The target is a DUF1090 domain-containing protein from Enterobacterales: MKKVLISLSVLVTSLTVMSAQAANDTTGCEAKKQEIQQELSMAREQGNKARIAGLEKALRENSEHCTDSGLLKARQEKVAEKQQKVQEREQSLREAQADGRHEKIEKQQRKLDDARDELNRAKAMLAK

The starting design is a 63-residue minibinder: SIYDILEKYGLLPLFAKYDKDGFAASVRETLAEEASPDEVEDEDDLDDLVEGAEDLWEEYFGA

Here is the predicted structure of the unmutated complex.
Amino acid sequence: MKKVLISLSVLVTSLTVMSAQAANDTTGCEAKKQEIQQELSMAREQGNKARIAGLEKALRENSEHCTDSGLLKARQEKVAEKQQKVQEREQSLREAQADGRHEKIEKQQRKLDDARDELNRAKAMLAK
Amino acid sequence: SIYDILEKYGLLPLFAKYDKDGFAASVRETLAEEASPDEVEDEDDLDDLVEGAEDLWEEYFGA
């Protein structure tokens, strides 16, 4: 009975706190700040000094320079860059197919698949 | 992941030290000299790793 009551109370309390925090500020520069802070917490637990230093710099830069409009513009530019990379990889695959070498075709197919995944990730970042 | 590669070759401290172009040049130089054949078979693989490092740099310090 005590374990059931404690579990029920913890679930309700955790959901309430997490829901309130998540509902207020989960996009743009604030979301980026929260991600950097989470990664920094993990790097500190691991004792990874170089990662800590890089993440502390990123947190300062976010606090001093990030704007939501600037972040959106940068993410839109990244989408365009990744779209161009996909087109370049499509051409490279066509060239490998015309050449007929199996290893080259397989490598260029993997490169194209990777470029498509990067494009999809870049597009997903627009909503964050 | 590119982060794991940067850590493996001791390149993470350069995030705090350099601008993007300096970081990318140092990554390229180190990987060209030290990366295993599994990670870099040819110049196209090296170009992709350097681009990944630039993307990581821009993700944290861009905007």
């Amino acid at each position: 009975m005590k374990k059931v009551l404690i579990s029920l109370s913890v679930l309700v309390t955790s959901l309430t706190v997490m829901s309130a925090q998540a509902a207020n500020d989960t996009t743009g520069c604030e979301a980026k700040k929260q991600e950097i802070q989470q990664e920094l917490s993990m790097a500190r637990e691991q004792g990874n000094k170089a990662r800590i230093a890089g993440l502390e710099k990123a947190l300062r830069e976010n606090s001093e320079h990030c704007t939501d409009s600037g972040l959106l513009k940068a993410r839109q530019e990244k989408v365009a860059e990744k779209q161009q990379k996909v087109q370049e990889r499509e051409q490279s695959l066509r060239e490998a197919q015309a050449d007929g070498r199996h290893e080259k075709i397989e490598k260029q197919q993997r490169k194209l698949d990777d470029a498509r995944d990067e494009l999809n990730r870049a597009k997903a970042m627009l909503a964050k | 992941s590119i982060y794991d590669i940067l850590e493996k070759y001791g390149l993470l401290p350069l995030f705090a030290k350099y601008d993007k172009d300096g970081f990318a040049a140092s990554v390229r130089e180190t990987l060209a000299e030290e990366a295993s054949p599994d990670e870099v078979e040819d110049e196209d693989d090296l170009d992709d790793l350097v681009e990944g490092a630039e993307d990581l740099w821009e993700e944290y310090f861009g905007a």

The site is mostly helical. One part is rich in positive charge, from the target's Lys78, Lys82, Lys85, Arg89, Lys107 and Lys111, and faces acidic residues in and just before the binder's fourth helix. Another, around the target's Ala50, Gly54, Leu55 and Ala58, offers a surface for nonpolar packing. All structures and binding effects here come from computation, not experiment.

Each variant is built on the running best, initially the starting design, and compared with it. Residues belong to the binder unless identified as the target's.

## Variant 1

Q: What do glutamate in place of Asp44, arginine in place of Asp48 and glycine in place of Ala63 do to affinity?

A: They lower predicted affinity sharply. Asp44 and Asp48 both formed salt bridges with target Arg89, and Asp48 also with target Lys85 and Lys111. Arginine plausibly repels this cluster, but the variant cannot be placed reliably on the target, and no single change can be blamed.

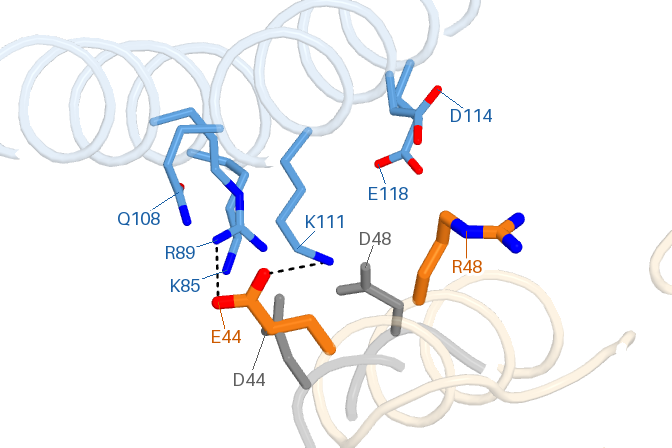
Arginine in place of Asp48 and glutamate in place of Asp44 (old side chains gray, new orange), with target Lys85, Arg89 and Lys111 (blue). Here and below, any dashes link polar atoms that lie close in one sampled model; only those that persist from model to model count as bonds in the text.

## Variant 2

Q: Do tryptophan in place of Tyr3, glutamate in place of Asp44 and glutamine in place of Asp45 reduce affinity?

A: No, predicted affinity stays about level. Trp3 rests against target Arg51 as tyrosine did. Position 45 loses its salt bridges to target Lys107 and Lys111, while Glu44 gains one to the latter, perhaps compensating. The starting design remains the running best.

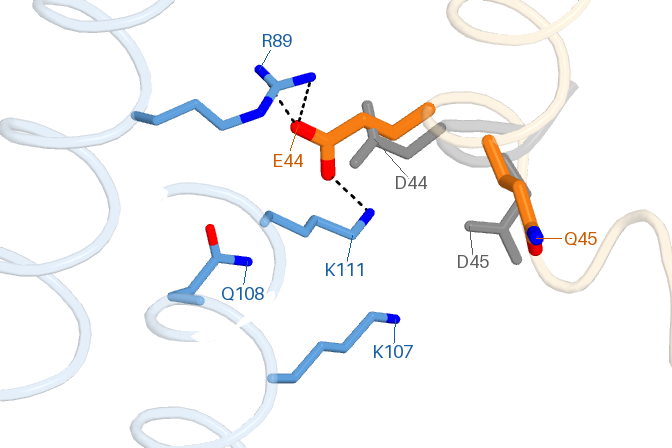
Glutamate in place of Asp44 and glutamine in place of Asp45, with target Arg89, Lys107 and Lys111.

## Variant 3

Q: Does tyrosine in place of Glu51 leave binding unchanged?

A: No, predicted binding goes up, making this the running best. Glu51 paired with target Lys82 and Lys85 but sat close to the negative target Glu81. Tyrosine hydrogen-bonds to target Glu81 and Lys82 and lies against target Glu81 and Lys85. A neutral side chain may suit this mixture of charges better.

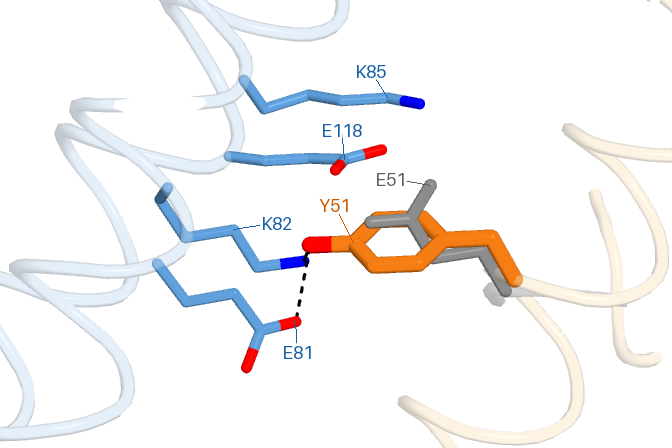
Tyrosine in place of Glu51, with target Glu81, Lys82 and Lys85.

## Variant 4

Q: Do glycine in place of Asp44, lysine in place of Tyr51 and leucine in place of Phe61 improve binding?

A: No, the variant is predicted to bind worse. Gly44 gives up salt bridges to target Arg89 and Lys111 and may loosen its helix. Lys51 pairs with target Glu81 but approaches the positive target Lys78, while Leu61 keeps the packing against target Lys57 and Ala58. Their effects cannot be separated.

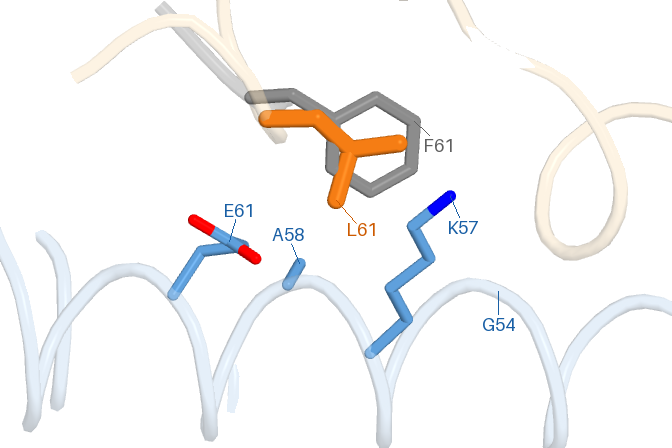
Leucine in place of Phe61, with target Lys57, Ala58 and Glu61.

## Variant 5

Q: Is binding impaired by glutamate in place of Asp45, phenylalanine in place of Tyr51 and arginine in place of Gly62?

A: Yes, modelled binding is impaired. Lacking a hydroxyl, Phe51 loses tyrosine's hydrogen bonds, and Glu45 no longer pairs with target Lys107. Arg62 adds a salt bridge to target Glu77, apparently too little to compensate.

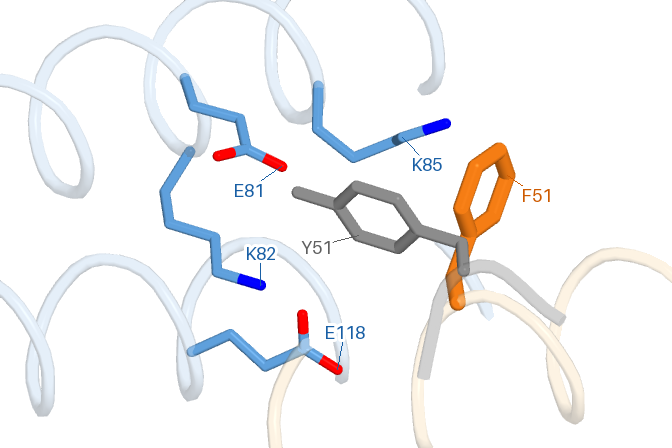
Phenylalanine in place of Tyr51, with target Glu81, Lys82 and Lys85.

## Variant 6

Q: What does glutamate in place of Tyr3 do to affinity?

A: It leaves computed affinity about unchanged and is not kept. In the binder's first helix, packing against target Arg51 gives way to a salt bridge with it, seemingly an even trade.

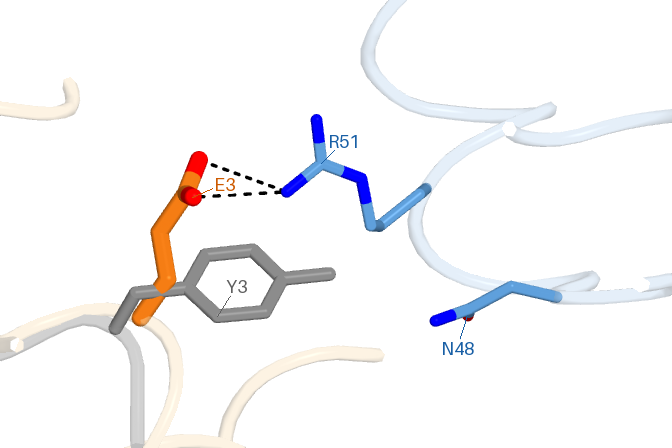
Glutamate in place of Tyr3, with target Asn48 and Arg51.

## Variant 7

Q: Do isoleucine in place of Pro13, leucine in place of Ala16 and lysine in place of Glu41 reduce affinity?

A: Yes, they reduce predicted affinity. In the second helix, Ile13 and Leu16 still meet target Ala50 and Ala53, respectively. Reversing the charge at loop position 41 removes a salt bridge to target Lys107, and nearby Asp44 and Asp48 lose bridges too. That may explain the drop, though no change is isolated.

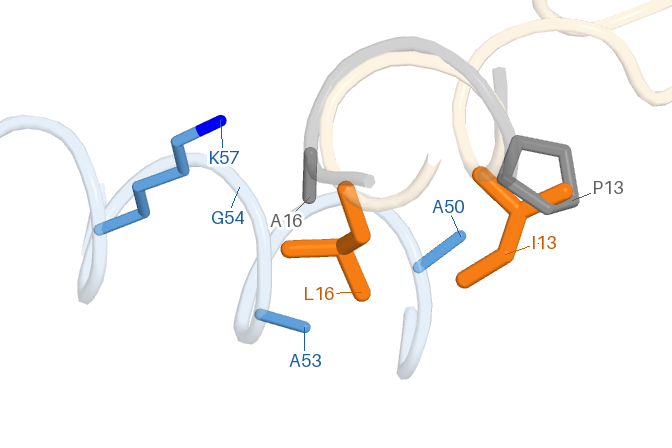
Leucine in place of Ala16 and isoleucine in place of Pro13, with target Ala50, Ala53 and Lys57.

## Variant 8

Q: Do valine in place of Leu12 and serine in place of Tyr51 leave binding unchanged?

A: Yes, predicted binding is much the same, and neither is kept. Val12 retains the contact with target Ala50, while Ser51 only grazes target Glu81 and Lys82. Tyrosine's earlier advantage may therefore owe more to removing glutamate than to adding a ring.

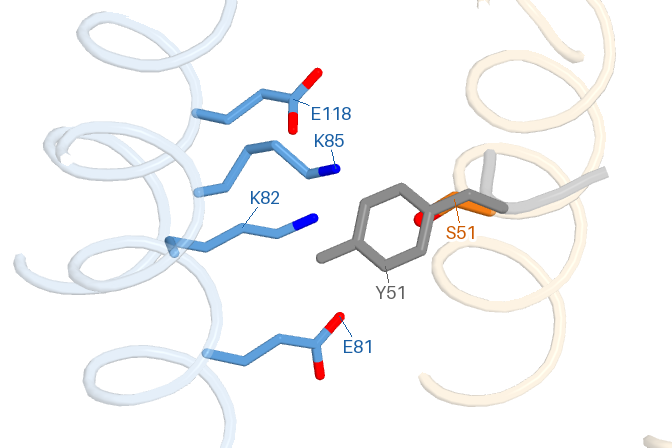
Serine in place of Tyr51, with target Glu81, Lys82 and Lys85.

## Variant 9

Q: Does asparagine in place of Tyr3 make the binder bind better?

A: No, modelled binding stays about the same. Asparagine hydrogen-bonds to target Arg51 where tyrosine leaned on it, suggesting that this arginine accepts several kinds of partner.

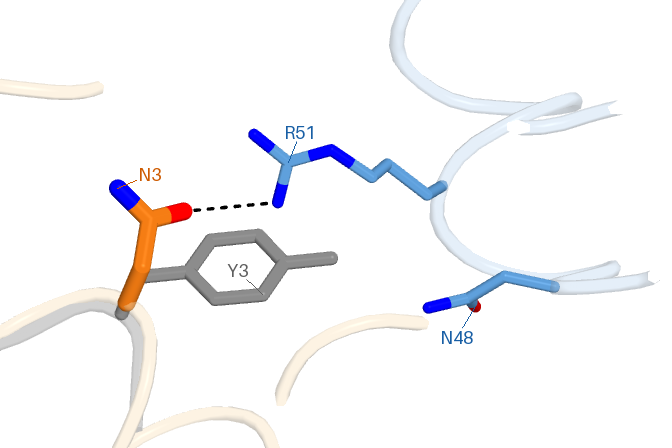
Asparagine in place of Tyr3, with target Asn48 and Arg51.

## Variant 10

Q: Is binding impaired by alanine in place of Asp44?

A: No, predicted binding is preserved. The salt bridges to target Arg89 and Lys111 disappear, and alanine makes no lasting contact, so the aspartate seems to bring little net benefit.

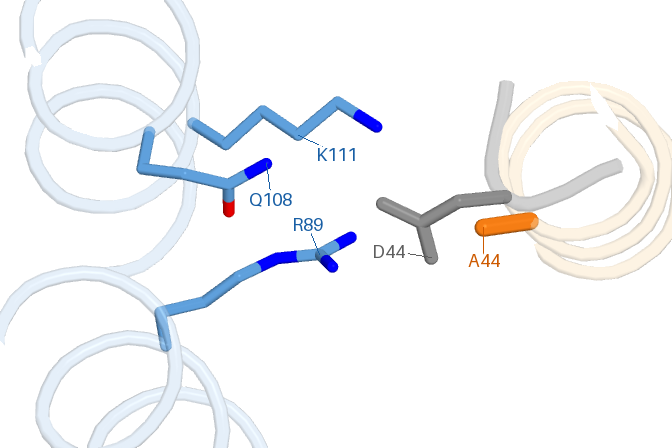
Alanine in place of Asp44, with target Arg89, Gln108 and Lys111.

## Variant 11

Q: What does methionine in place of Asp44 do to affinity?

A: It leaves expected affinity about where it was. Methionine exchanges the salt bridges for packing along target Lys107, Gln108 and Lys111, apparently of similar worth. The running best still carries only the Tyr51 change.

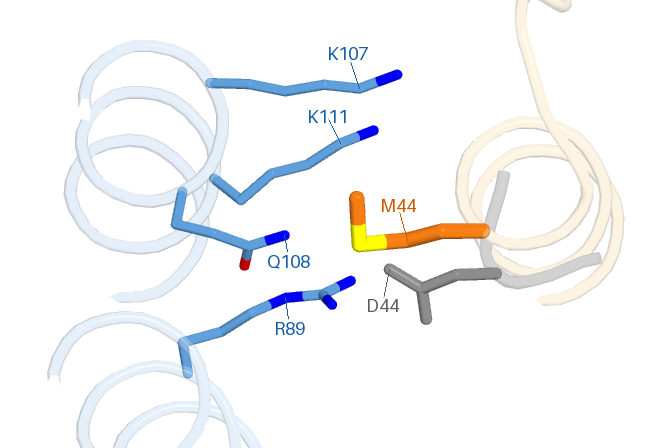
Methionine in place of Asp44, with target Lys107, Gln108 and Lys111.

## Variant 12

Q: Do arginine in place of Glu7, leucine in place of Ala16 and glutamate in place of Tyr60 reduce affinity?

A: Yes, predicted affinity falls steeply. Tyr60 nestled against target Leu55 and Ala58 and hydrogen-bonded to target Glu39; Glu60 instead pairs with target Arg51. Arg7 finds no stable partner, and position 16 loses its backbone hydrogen bond to target Lys57. Losing the ring from a nonpolar patch is a plausible cause, though untested alone.

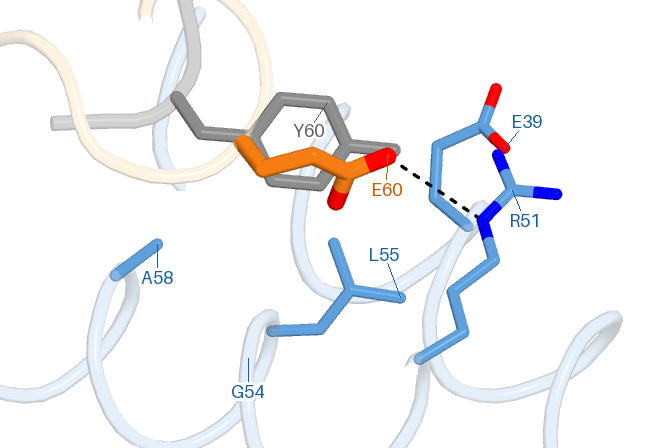
Glutamate in place of Tyr60, with target Glu39, Arg51, Leu55 and Ala58.

## Variant 13

Q: Does glutamine in place of Asp44 leave binding unchanged?

A: No, computed binding goes up, and Gln44 joins the running best. It gives up aspartate's salt bridges, lies against target Lys111 and hydrogen-bonds to target Gln108. Neither alanine nor methionine makes that bond, which may be what sets glutamine apart.

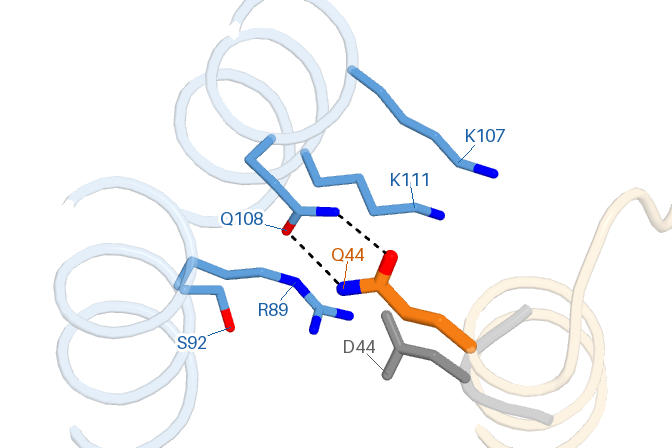
Glutamine in place of Asp44, with target Arg89, Gln108 and Lys111.

## Variant 14

Q: Do leucine in place of Phe15 and aspartate in place of Glu58 improve binding?

A: Yes, predicted binding rises, and both are carried forward. Phe15 only brushed the target; Leu15 gains a backbone hydrogen bond to target Lys57 as Ala16 loses one. The shorter Asp58 keeps the salt bridge to target Lys78 and adds packing there, while remaining near target Glu81. These small shifts do not clearly explain the gain.

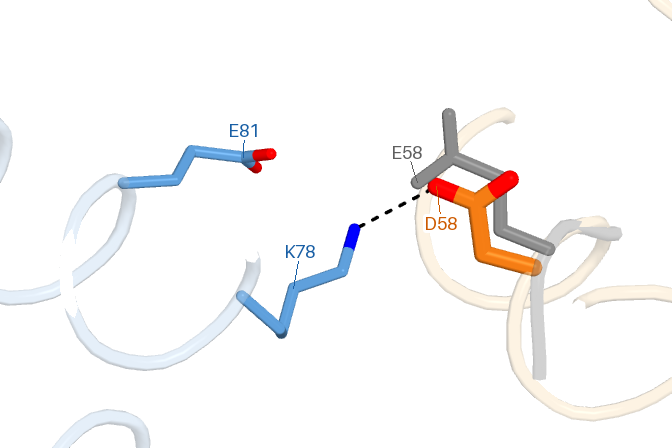
Aspartate in place of Glu58, with target Lys78 and Glu81.

## Variant 15

Q: Is binding impaired by glutamate in place of Tyr51 and tryptophan in place of Phe61?

A: Yes, modelled binding is severely impaired. Glu51 pairs with target Lys85 but forfeits the hydrogen bonds to target Glu81 and Lys82. Trp61 keeps phenylalanine's contacts and also reaches target Glu61. Variant 3 points to Glu51 as a liability, although the larger ring may contribute.

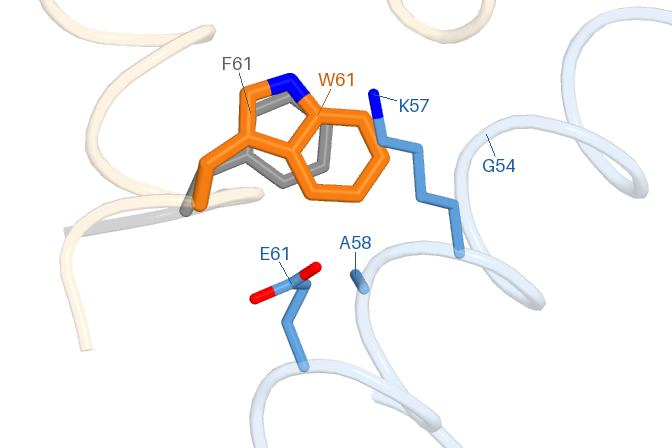
Tryptophan in place of Phe61, with target Lys57, Ala58 and Glu61.

## Variant 16

Q: What do glutamate in place of Tyr3, glutamate in place of Gly62 and glutamine in place of Ala63 do to affinity?

A: They raise predicted affinity, and all are kept. Gly62 offered a backbone hydrogen bond to target Lys32; Glu62 forms salt bridges with target Lys32 and Arg75 and touches target Leu71. Gln63 settles against target Cys66, which alanine hardly reached. Glu3 again pairs with target Arg51 and made little difference alone, so the gain probably comes from the tail.

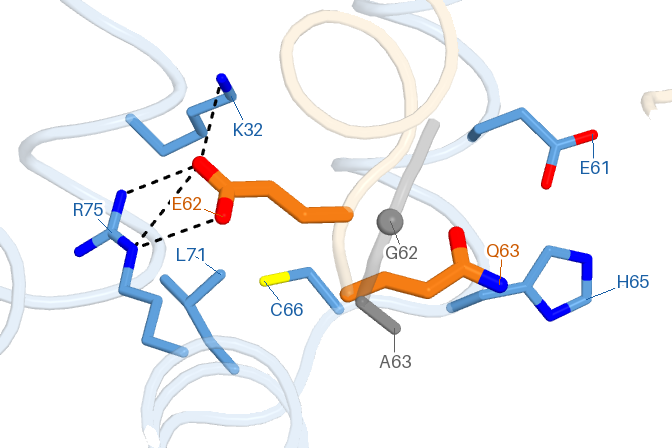
Glutamine in place of Ala63 and glutamate in place of Gly62, with target Lys32, Cys66, Leu71 and Arg75.

## What the target wants

Variant 16 is the overall best, predicted to bind far better than the start, and carries Glu3, Leu15, Gln44, Tyr51, Asp58, Glu62 and Gln63: SIEDILEKYGLLPLLAKYDKDGFAASVRETLAEEASPDEVEDEQDLDDLVYGAEDLWDEYFEQ

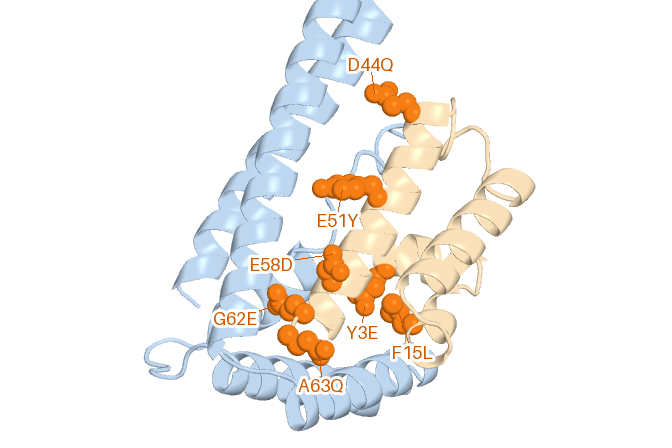
The final complex, target pale blue and binder pale orange, with side chains that differ from the start as orange spheres.

The predictions favor a binder with acidic residues at 41, 42, 45, 48, 55, 58 and 62, facing the target's lysines and arginines, and with Tyr60 and Phe61 covering the patch around target Ala58. This rests on contacts and combined changes, since none of these positions is varied alone.

Single changes give firmer support to neutral hydrogen-bonding side chains within that acidic face: glutamine at 44, reaching target Gln108, and tyrosine at 51, beside target Glu81, where serine also seems tolerated. Position 3 accepts aromatic, polar or acidic residues. The predictions argue against glutamate at 51 and, less certainly, against positive charge at 41 or 48 and against trading the ring at 60 for an acid.